Substitutions in an antibody Fv against a plasmid stabilization protein

The target is a plasmid stabilization protein from Acidobacteriota: MSQTSSPAHTKVAFKILFTEDALIDLEIILDYIRADDPEAAARFGNALLNHIELLATFPHIGAPVKQRKRVRKVLHTPVRIYYRIHEAKQIIEILHFWHTARQEPNF

The starting Fv, numbered sequentially along its heavy (H:) and light (L:) chains, is: VH: EVQLVESGGGLVQPGGSLKLSCAASGFTFSDYEMNWVRQAPGKGLEWVARIESKYDNYDTYYADSVKDRFTISRDDSKNTAYLQMNNLKTEDTAVYYCARFDDDPEQPSEYWGQGTLVTVSS VL: QTVVTQEPSLTVSPGGTVTLTCGSSTGAITRDDDVNWVQQKPGQAPRGLIGSTNKRISGTPARFSGSLLGGKAALTLSGVQPEDEAEYYCLLSSQDSDVFGGGTKLTVL

In silico complex, binder last:
């Protein structure tokens, strides 16, 4: 094991903030699933949140959205997560949860 | 207290060159993008150029009207941004401001310098 | 090339309410856009009022609010004061450019 940590090489996980619109998006998606299968809604919600926690450690894994300043997207099938990176402040701002069967949002 | 102070404006002939400076204080300069914005006499604001912070590899962007003639740069060790203006035209006559925009999702901020006048005239 | 359009001028009585709008030639302005509102009085440097579309910058009076309205950014002044007579610019930021609107001259009569 050759790994030694120093302040210059230590990653600090980004703080996650949800916009009000992202929370509304999430609630709509979960309510749709919950109407048919409450246990599936809970599992999907937990898996989605775990994916978002991964973004806090690896914020640049999403693909850029070129029309929008510092916005990226990742897929958590069937939902796409749109987020903005605030590097200096170590913040991930979750903007949208978007079902991929819908027309892409107007950025 | 955040302060931005522009300097280097003056009178220059068409085709000439001028370099503007924006001295910053009161914040961690290397953390922020910096912008130049100009205002021709009696006209509105026009964005000129942006240079990103160290976190975005110091990438630069320019308005179409100044592309290939102007170069934005920064020296983080001096807390200073620069605008090198080459091949100046009469339509470049304006007050030039530097500005720091910050899009913090909870508490955005915005700071402007006082401006420096550039006059391009025969 | 993105063009950002604002009303050239508006008039409001003291104590009245007025809404300034900011539209983009490339499509609707949405919650994911980054819009700033900037005030400028004659002979003065610009002053930021609103950032991140709807967040007041420190020192901005509470009568100023930012919002989205019908695919445009909006600045609403409620209870307008004589000192609010100024030119107001919106700034729409994108990855590779920032674009100011043409400005709205607000007259308070």
């Amino acid at each position: 094991m050759s790994q030694t940590s120093s302040p210059a090489h230590t990653k600090v996980a980004f703080k996650i903030l949800f916009t009000e619109d992202a929370l509304i998006d999430l609630e709509i998606i979960l309510d749709y699933i919950r109407a048919d299968d409450p246990e599936a809604a809970a599992r999907f919600g937990n898996a989605l949140l775990n994916h978002i926690e991964l973004l806090a450690t690896f914020p640049h894994i999403g693909a850029p959205v070129k029309q929008r300043k510092r916005v990226r997207k990742v897929l958590h099938t069937p939902v796409r997560i749109y987020y903005r990176i605030h590097e200096a402040k170590q913040i991930i701002e979750i903007l949208h949860f978007w079902h991929t069967a819908r027309q892409e949002p107007n950025f | 207290e955040v302060q931005l102070v522009e300097s280097g404006g003056g009178l220059v002939q068409p085709g000439g060159s001028l370099k503007l400076s924006c001295a910053a204080s009161g914040f961690t300069f290397s953390d922020y993008e910096m912008n130049w914005v100009r205002q021709a006499p009696g006209k509105g604001l026009e964005w000129v150029a942006r240079i990103e912070s160290k976190y975005d590899n110091y990438d630069t962007y320019y308005a179409d009207s100044v592309k290939d003639r102007f170069t934005i740069s920064r020296d983080d060790s001096k807390n200073t941004a620069y605008l090198q203006m080459n091949n100046l035209k009469t339509e470049d006559t304006a007050v030039y401001y530097c500005a720091r925009f910050d899009d913090d999702p909870e508490q955005p901020s915005e700071y402007w310098g006082q401006g420096t006048l550039v006059t391009v005239s025969s | 090339q993105t063009v950002v359009t604002q009303e050239p001028s508006l008039t409001v009585s003291p104590g009245g309410t007025v809404t300034l709008t900011c539209g983009s030639s490339t499509g609707a302005i949405t919650r994911d856009d980054d819009v700033n509102w900037v005030q400028q009085k004659p002979g003065q440097a610009p002053r930021g009022l609103i950032g991140s579309t709807n967040k007041r910058i420190s020192g901005t009076p509470a009568r100023f609010s930012g919002s989205l309205l019908g695919g445009k950014a909006a600045l609403t002044l409620s209870g307008v004061q004589p000192e609010d007579e100024a030119e107001y610019y919106c700034l729409l930021s994108s990855q590779d450019s920032d674009v100011f609107g043409g400005g709205t001259k607000l007259t308070v009569l």

Structures and outcomes alike are computed rather than measured, with each effect coming from a comparison of predicted interfaces.

Mutant 1. H:E33D shortens a CDR-H1 glutamate that forms salt bridges with target K69 and R70. The prediction is essentially unchanged, and the starting design remains the current lead. H:D33 reaches only R70, which also pairs with H:D56 in place of H:D103. The acids around this basic target loop seem able to trade partners at little cost.

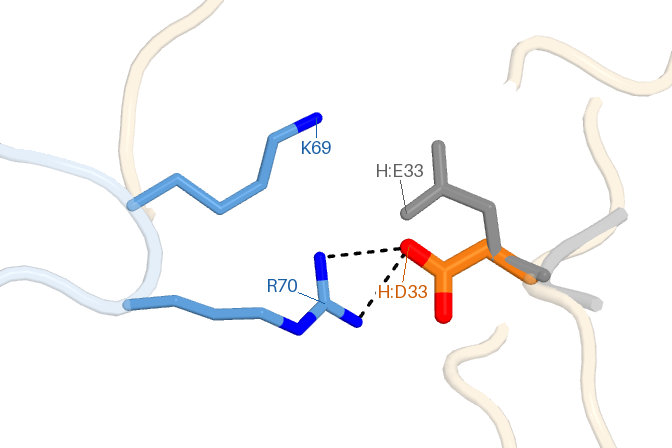
H:E33D is shown with the old side chain in gray, the new one in orange, and target K69 and R70 in blue. Each close-up shows one of several predicted models, with close polar atoms joined by dashes; some don't hold up in repeat predictions, and the text doesn't count them.

Mutant 2. H:P105F puts an aromatic ring in place of the CDR-H3 proline that rests against target L17, H86 and E93. The result is a predicted loss. The phenylalanine cannot be placed reliably, so its contacts offer no explanation, though the site may need proline's compact shape or rigid backbone.

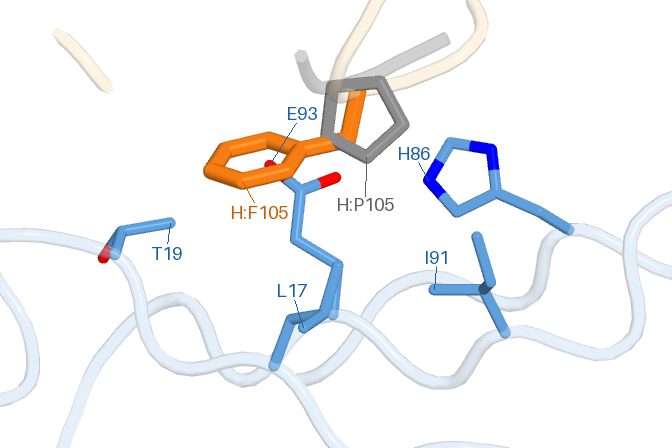
H:P105F is shown with target L17, T19, H86, I91 and E93.

Mutant 3. L:D32Y replaces a CDR-L1 aspartate that lies against target L95, H96 and F107, with a hydrogen bond to H96 and a backbone hydrogen bond to R84. Neither gain nor loss is predicted, and the aspartate stays. Tyrosine keeps those contacts and adds target R68, while the heavy chain picks up contacts with target A88 and H86. The extra contacts do not explain the flat result.

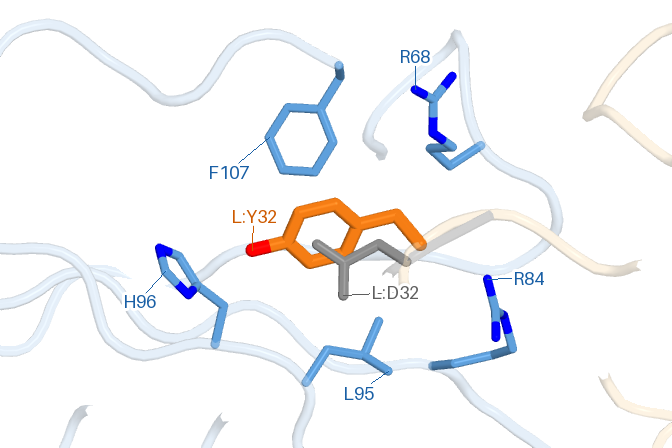
L:D32Y appears with target R68, R84, L95, H96 and F107.

Mutant 4. H:R50D reverses the charge of a CDR-H2 arginine that touches target K69, although both are positive. A predicted loss follows. H:D50 and H:E52 both form salt bridges with K69, but H:E33 loses target R70 and L:D32 loses its backbone bond to target R84. The arginine may help organize its acidic neighbors, a role that could outweigh the apparent repulsion.

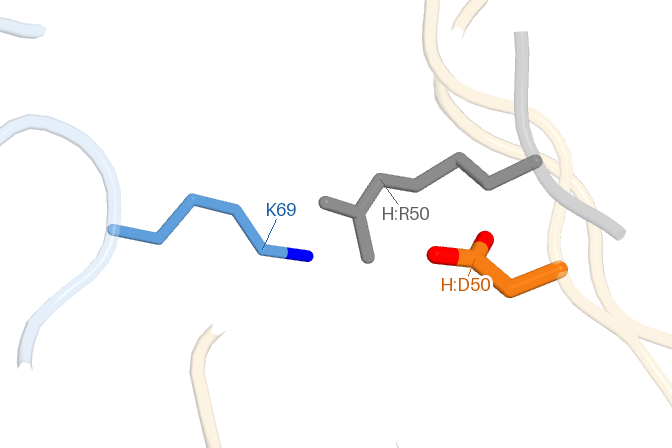
H:R50D is drawn with target K69.

Mutant 5. L:Q95K adds a positive charge in CDR-L3, where glutamine contacts target K69 and hydrogen-bonds to the backbone of R70. This brings a predicted gain, and the mutant becomes the current lead. The lysine only grazes target Q67, R68 and K69. Elsewhere, L:D32 now meets target R68, and H:E33 loses its bridge to target R70. These contacts give no clear reason for the gain.

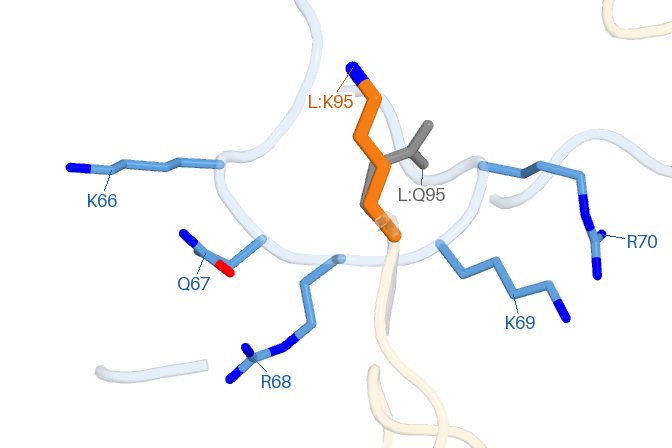
L:Q95K is shown with target K66, Q67, R68, K69 and R70.

Mutant 6. H:E106Y replaces a CDR-H3 glutamate that, in the current lead, pairs with target K15 and leans on L17. The predicted effect is neutral, so the substitution is not kept. Tyrosine gives up the salt bridge, holds L17 and adds target I91, suggesting that nonpolar contact can stand in for the charge pair.

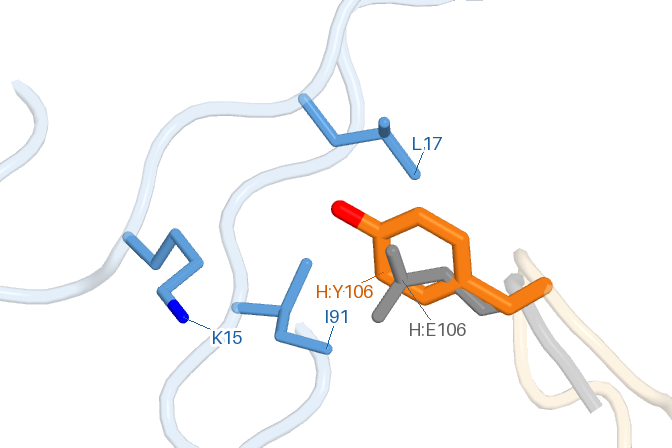
H:E106Y appears with target K15, L17 and I91.

Mutant 7. H:Y55N swaps a CDR-H2 ring lying against target E87 and A88 for a small amide. The mutant is predicted to be level with the current lead, which stands. Asparagine touches only E87, so the ring's contact with A88 probably contributes little.

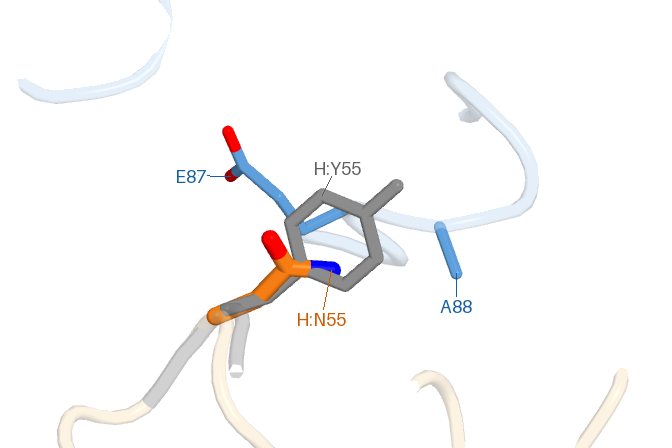
H:Y55N is drawn with target E87 and A88.

Mutant 8. H:D104Y changes a CDR-H3 aspartate that lies along target K89 and forms a salt bridge with it. The outcome is a predicted loss. Tyrosine touches target K89 and I91 but cannot supply the charge pair. H:P105 also loses I91 and L:D32 loses target R68, although H:E33 regains target R70. The missing charge, crowding of the neighboring proline, or both may be responsible.

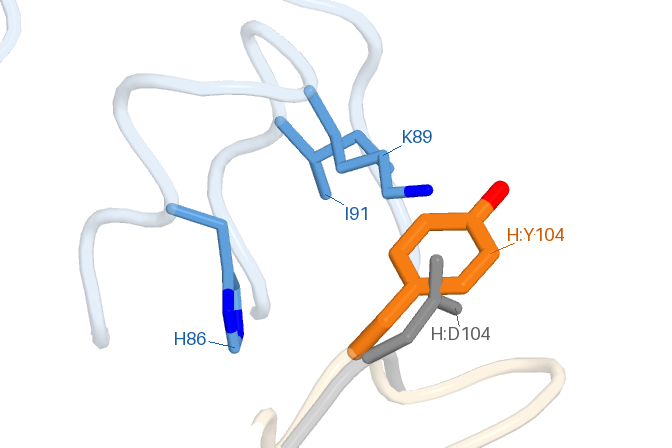
H:D104Y is shown with target H86, K89 and I91.

Mutant 9. L:D32F replaces the CDR-L1 aspartate, which in the current lead touches target R68 and makes a backbone hydrogen bond to R84. A gain is predicted, and the substitution joins L:Q95K in the current lead. Phenylalanine keeps both contacts and adds target Y82, L95, H96 and F107. This largely nonpolar patch plausibly suits a plain ring. Tyrosine brings no gain in the starting background, perhaps because the cost of burying its hydroxyl offsets the packing.

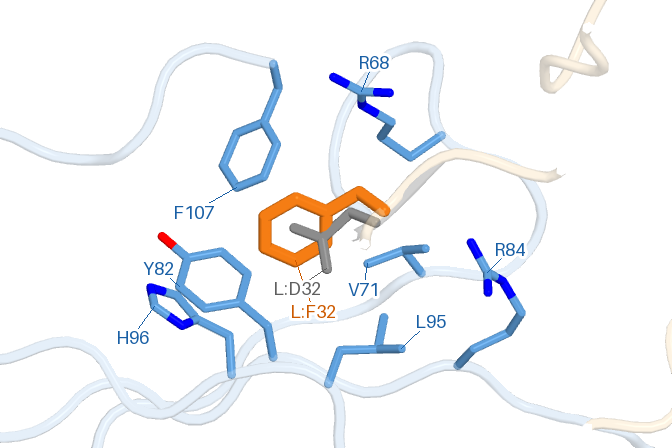
L:D32F appears with target R68, Y82, R84, L95, H96 and F107.

Mutant 10. L:D33H alters the next CDR-L1 residue, an aspartate salt-bridged to target R68. The predicted gain is large, making this mutant the current lead. Histidine hydrogen-bonds to the backbone of target N106 and rests against F107. Around it, L:F32 leaves target Y82 and gains a backbone bond to R68, H:D103 pairs with target R84, and H:R50 contacts target K69. The benefit likely comes from holding the target's C-terminal loop, together with this resettling of nearby contacts.

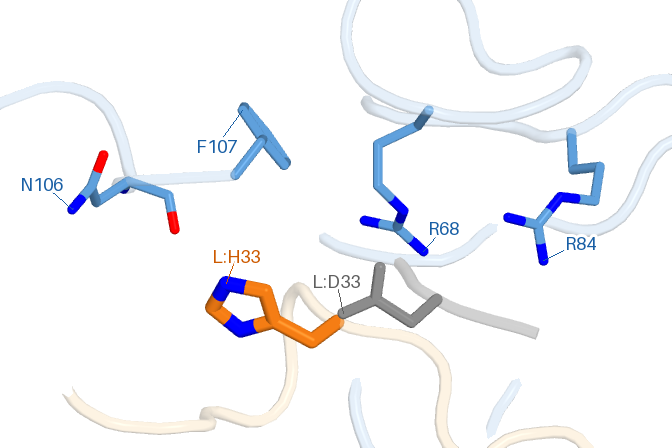
L:D33H is drawn with target R68, R84, N106 and F107.

Mutant 11. H:P105F is now made in the current lead, where the proline nestles among target L17, H86, I91 and E93. It again gives a predicted loss. Phenylalanine retains only E93, while H:E106 loses target K15 and H:E33 regains target R70. The larger ring apparently cannot sit against these strands as proline does.

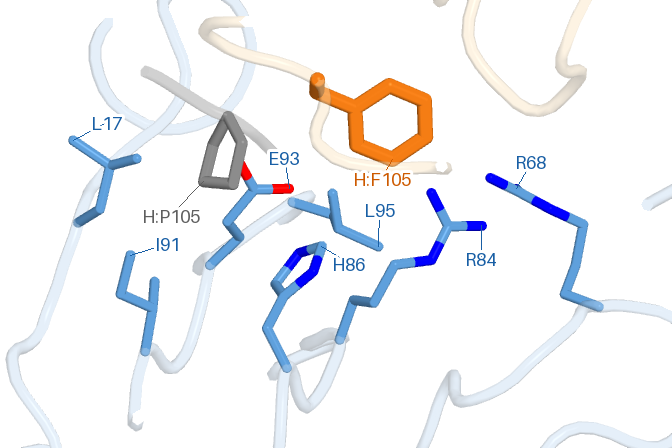
H:P105F is shown with target residues including L17, H86, I91 and E93.

Mutant 12. H:Y55F removes the hydroxyl from the tyrosine that contacts target E87 and A88. No appreciable change is predicted, and tyrosine is retained. The ring keeps both contacts, so the hydroxyl looks dispensable. Target K89 loses its salt bridge with H:D102 and its packing with H:D104 without evident cost, though its bridge to H:D104 survives.

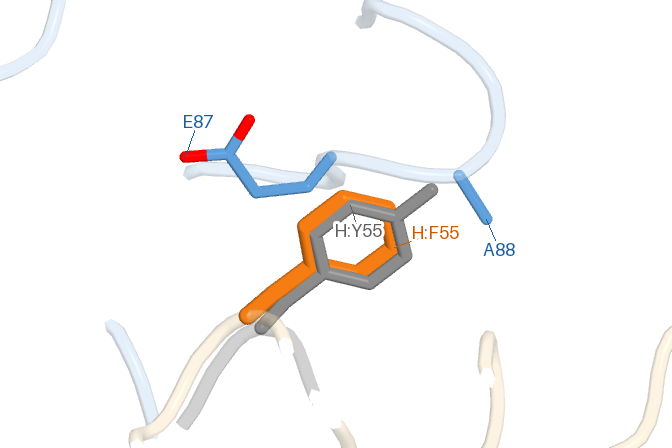
H:Y55F appears with target E87 and A88.

Mutant 13. H:P105W places tryptophan where proline meets target L17, H86, I91 and E93. The prediction is a large loss. Tryptophan reaches only L17 and E93, H:E106 separates from target K15 and L17, and L:D98 loses target K69. New bridges from H:E33, H:E52 and H:D56 to target R70 do not compensate. As with phenylalanine, added bulk or lost rigidity probably disturbs the fit of CDR-H3.

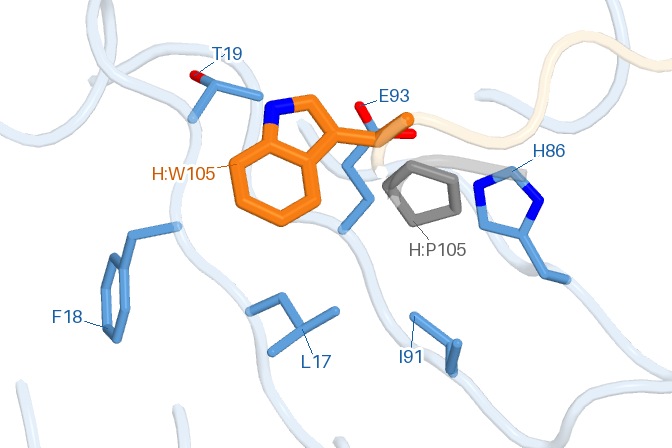
H:P105W is drawn with target L17, F18, T19, H86, I91 and E93.

Mutant 14. L:F32Y adds a hydroxyl to a residue that now sits against target H96, W98, P105 and F107, with a backbone hydrogen bond to R68. A large predicted loss results. Tyrosine makes the same contacts, so they do not account for it. One possibility is that the hydroxyl is poorly accommodated among these rings, consistent with tyrosine merely matching aspartate in mutant 3.

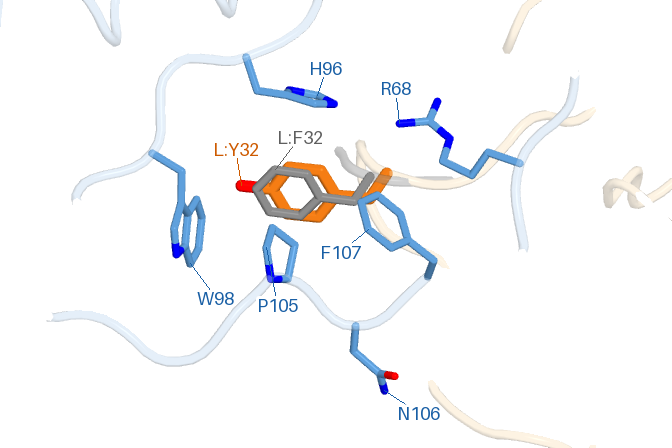
L:F32Y is shown with target R68, H96, W98, P105, N106 and F107.

Mutant 15. L:D98K reverses the charge of a CDR-L3 aspartate paired with target K69. The mutant shows a predicted loss, leaving the current lead in place. Lysine finds no lasting contact with the target, and H:R50 also slips off K69. Losing the salt bridge and adding positive charge near a basic loop is the likely cause.

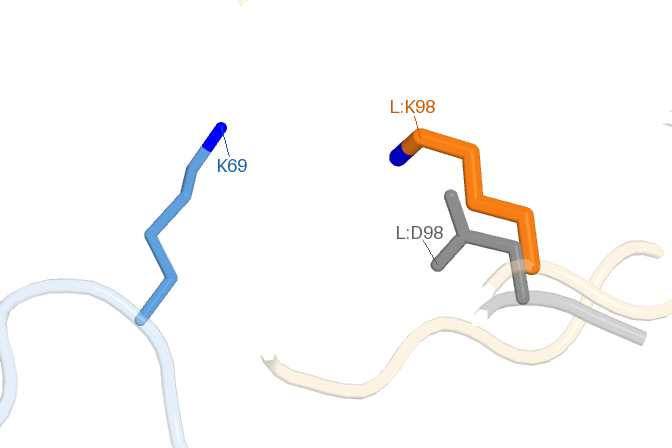
L:D98K appears with target K69.

The best design overall is mutant 10, which carries L:Q95K, L:D32F and L:D33H. It shows a large predicted gain over the start, and its interface is modelled with confidence.

Its sequence is: VH: EVQLVESGGGLVQPGGSLKLSCAASGFTFSDYEMNWVRQAPGKGLEWVARIESKYDNYDTYYADSVKDRFTISRDDSKNTAYLQMNNLKTEDTAVYYCARFDDDPEQPSEYWGQGTLVTVSS VL: QTVVTQEPSLTVSPGGTVTLTCGSSTGAITRFHDVNWVQQKPGQAPRGLIGSTNKRISGTPARFSGSLLGGKAALTLSGVQPEDEAEYYCLLSSKDSDVFGGGTKLTVL

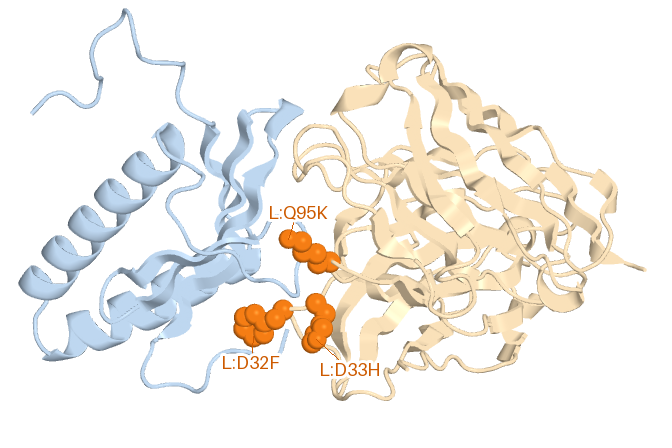
The whole final complex is shown with the target in pale blue, the binder in pale orange, and the side chains that differ from the start as orange spheres.

Against this target, the predictions favor a CDR-L1 that fits the C-terminal region, with phenylalanine at L:32 against target H96, W98, P105 and F107, and histidine at L:33 bonding to the backbone of target N106. In CDR-H3 they favor a compact proline at H:105 on target L17, H86, I91 and E93, beside an acid at H:104 for target K89. Along the target's basic loop they favor an acid at L:98, arginine at H:50 and lysine at L:95, which in the final model lies along target K66 to R68 and shares a backbone hydrogen bond with Q67. Simple charge matching is therefore a poor guide around that loop.

The predictions tolerate a shorter acid at H:33, asparagine or phenylalanine at H:55, and tyrosine at H:106. They argue against bulky aromatics at H:104 and H:105, a hydroxyl on the L:32 ring, and charge reversal at H:50 or L:98.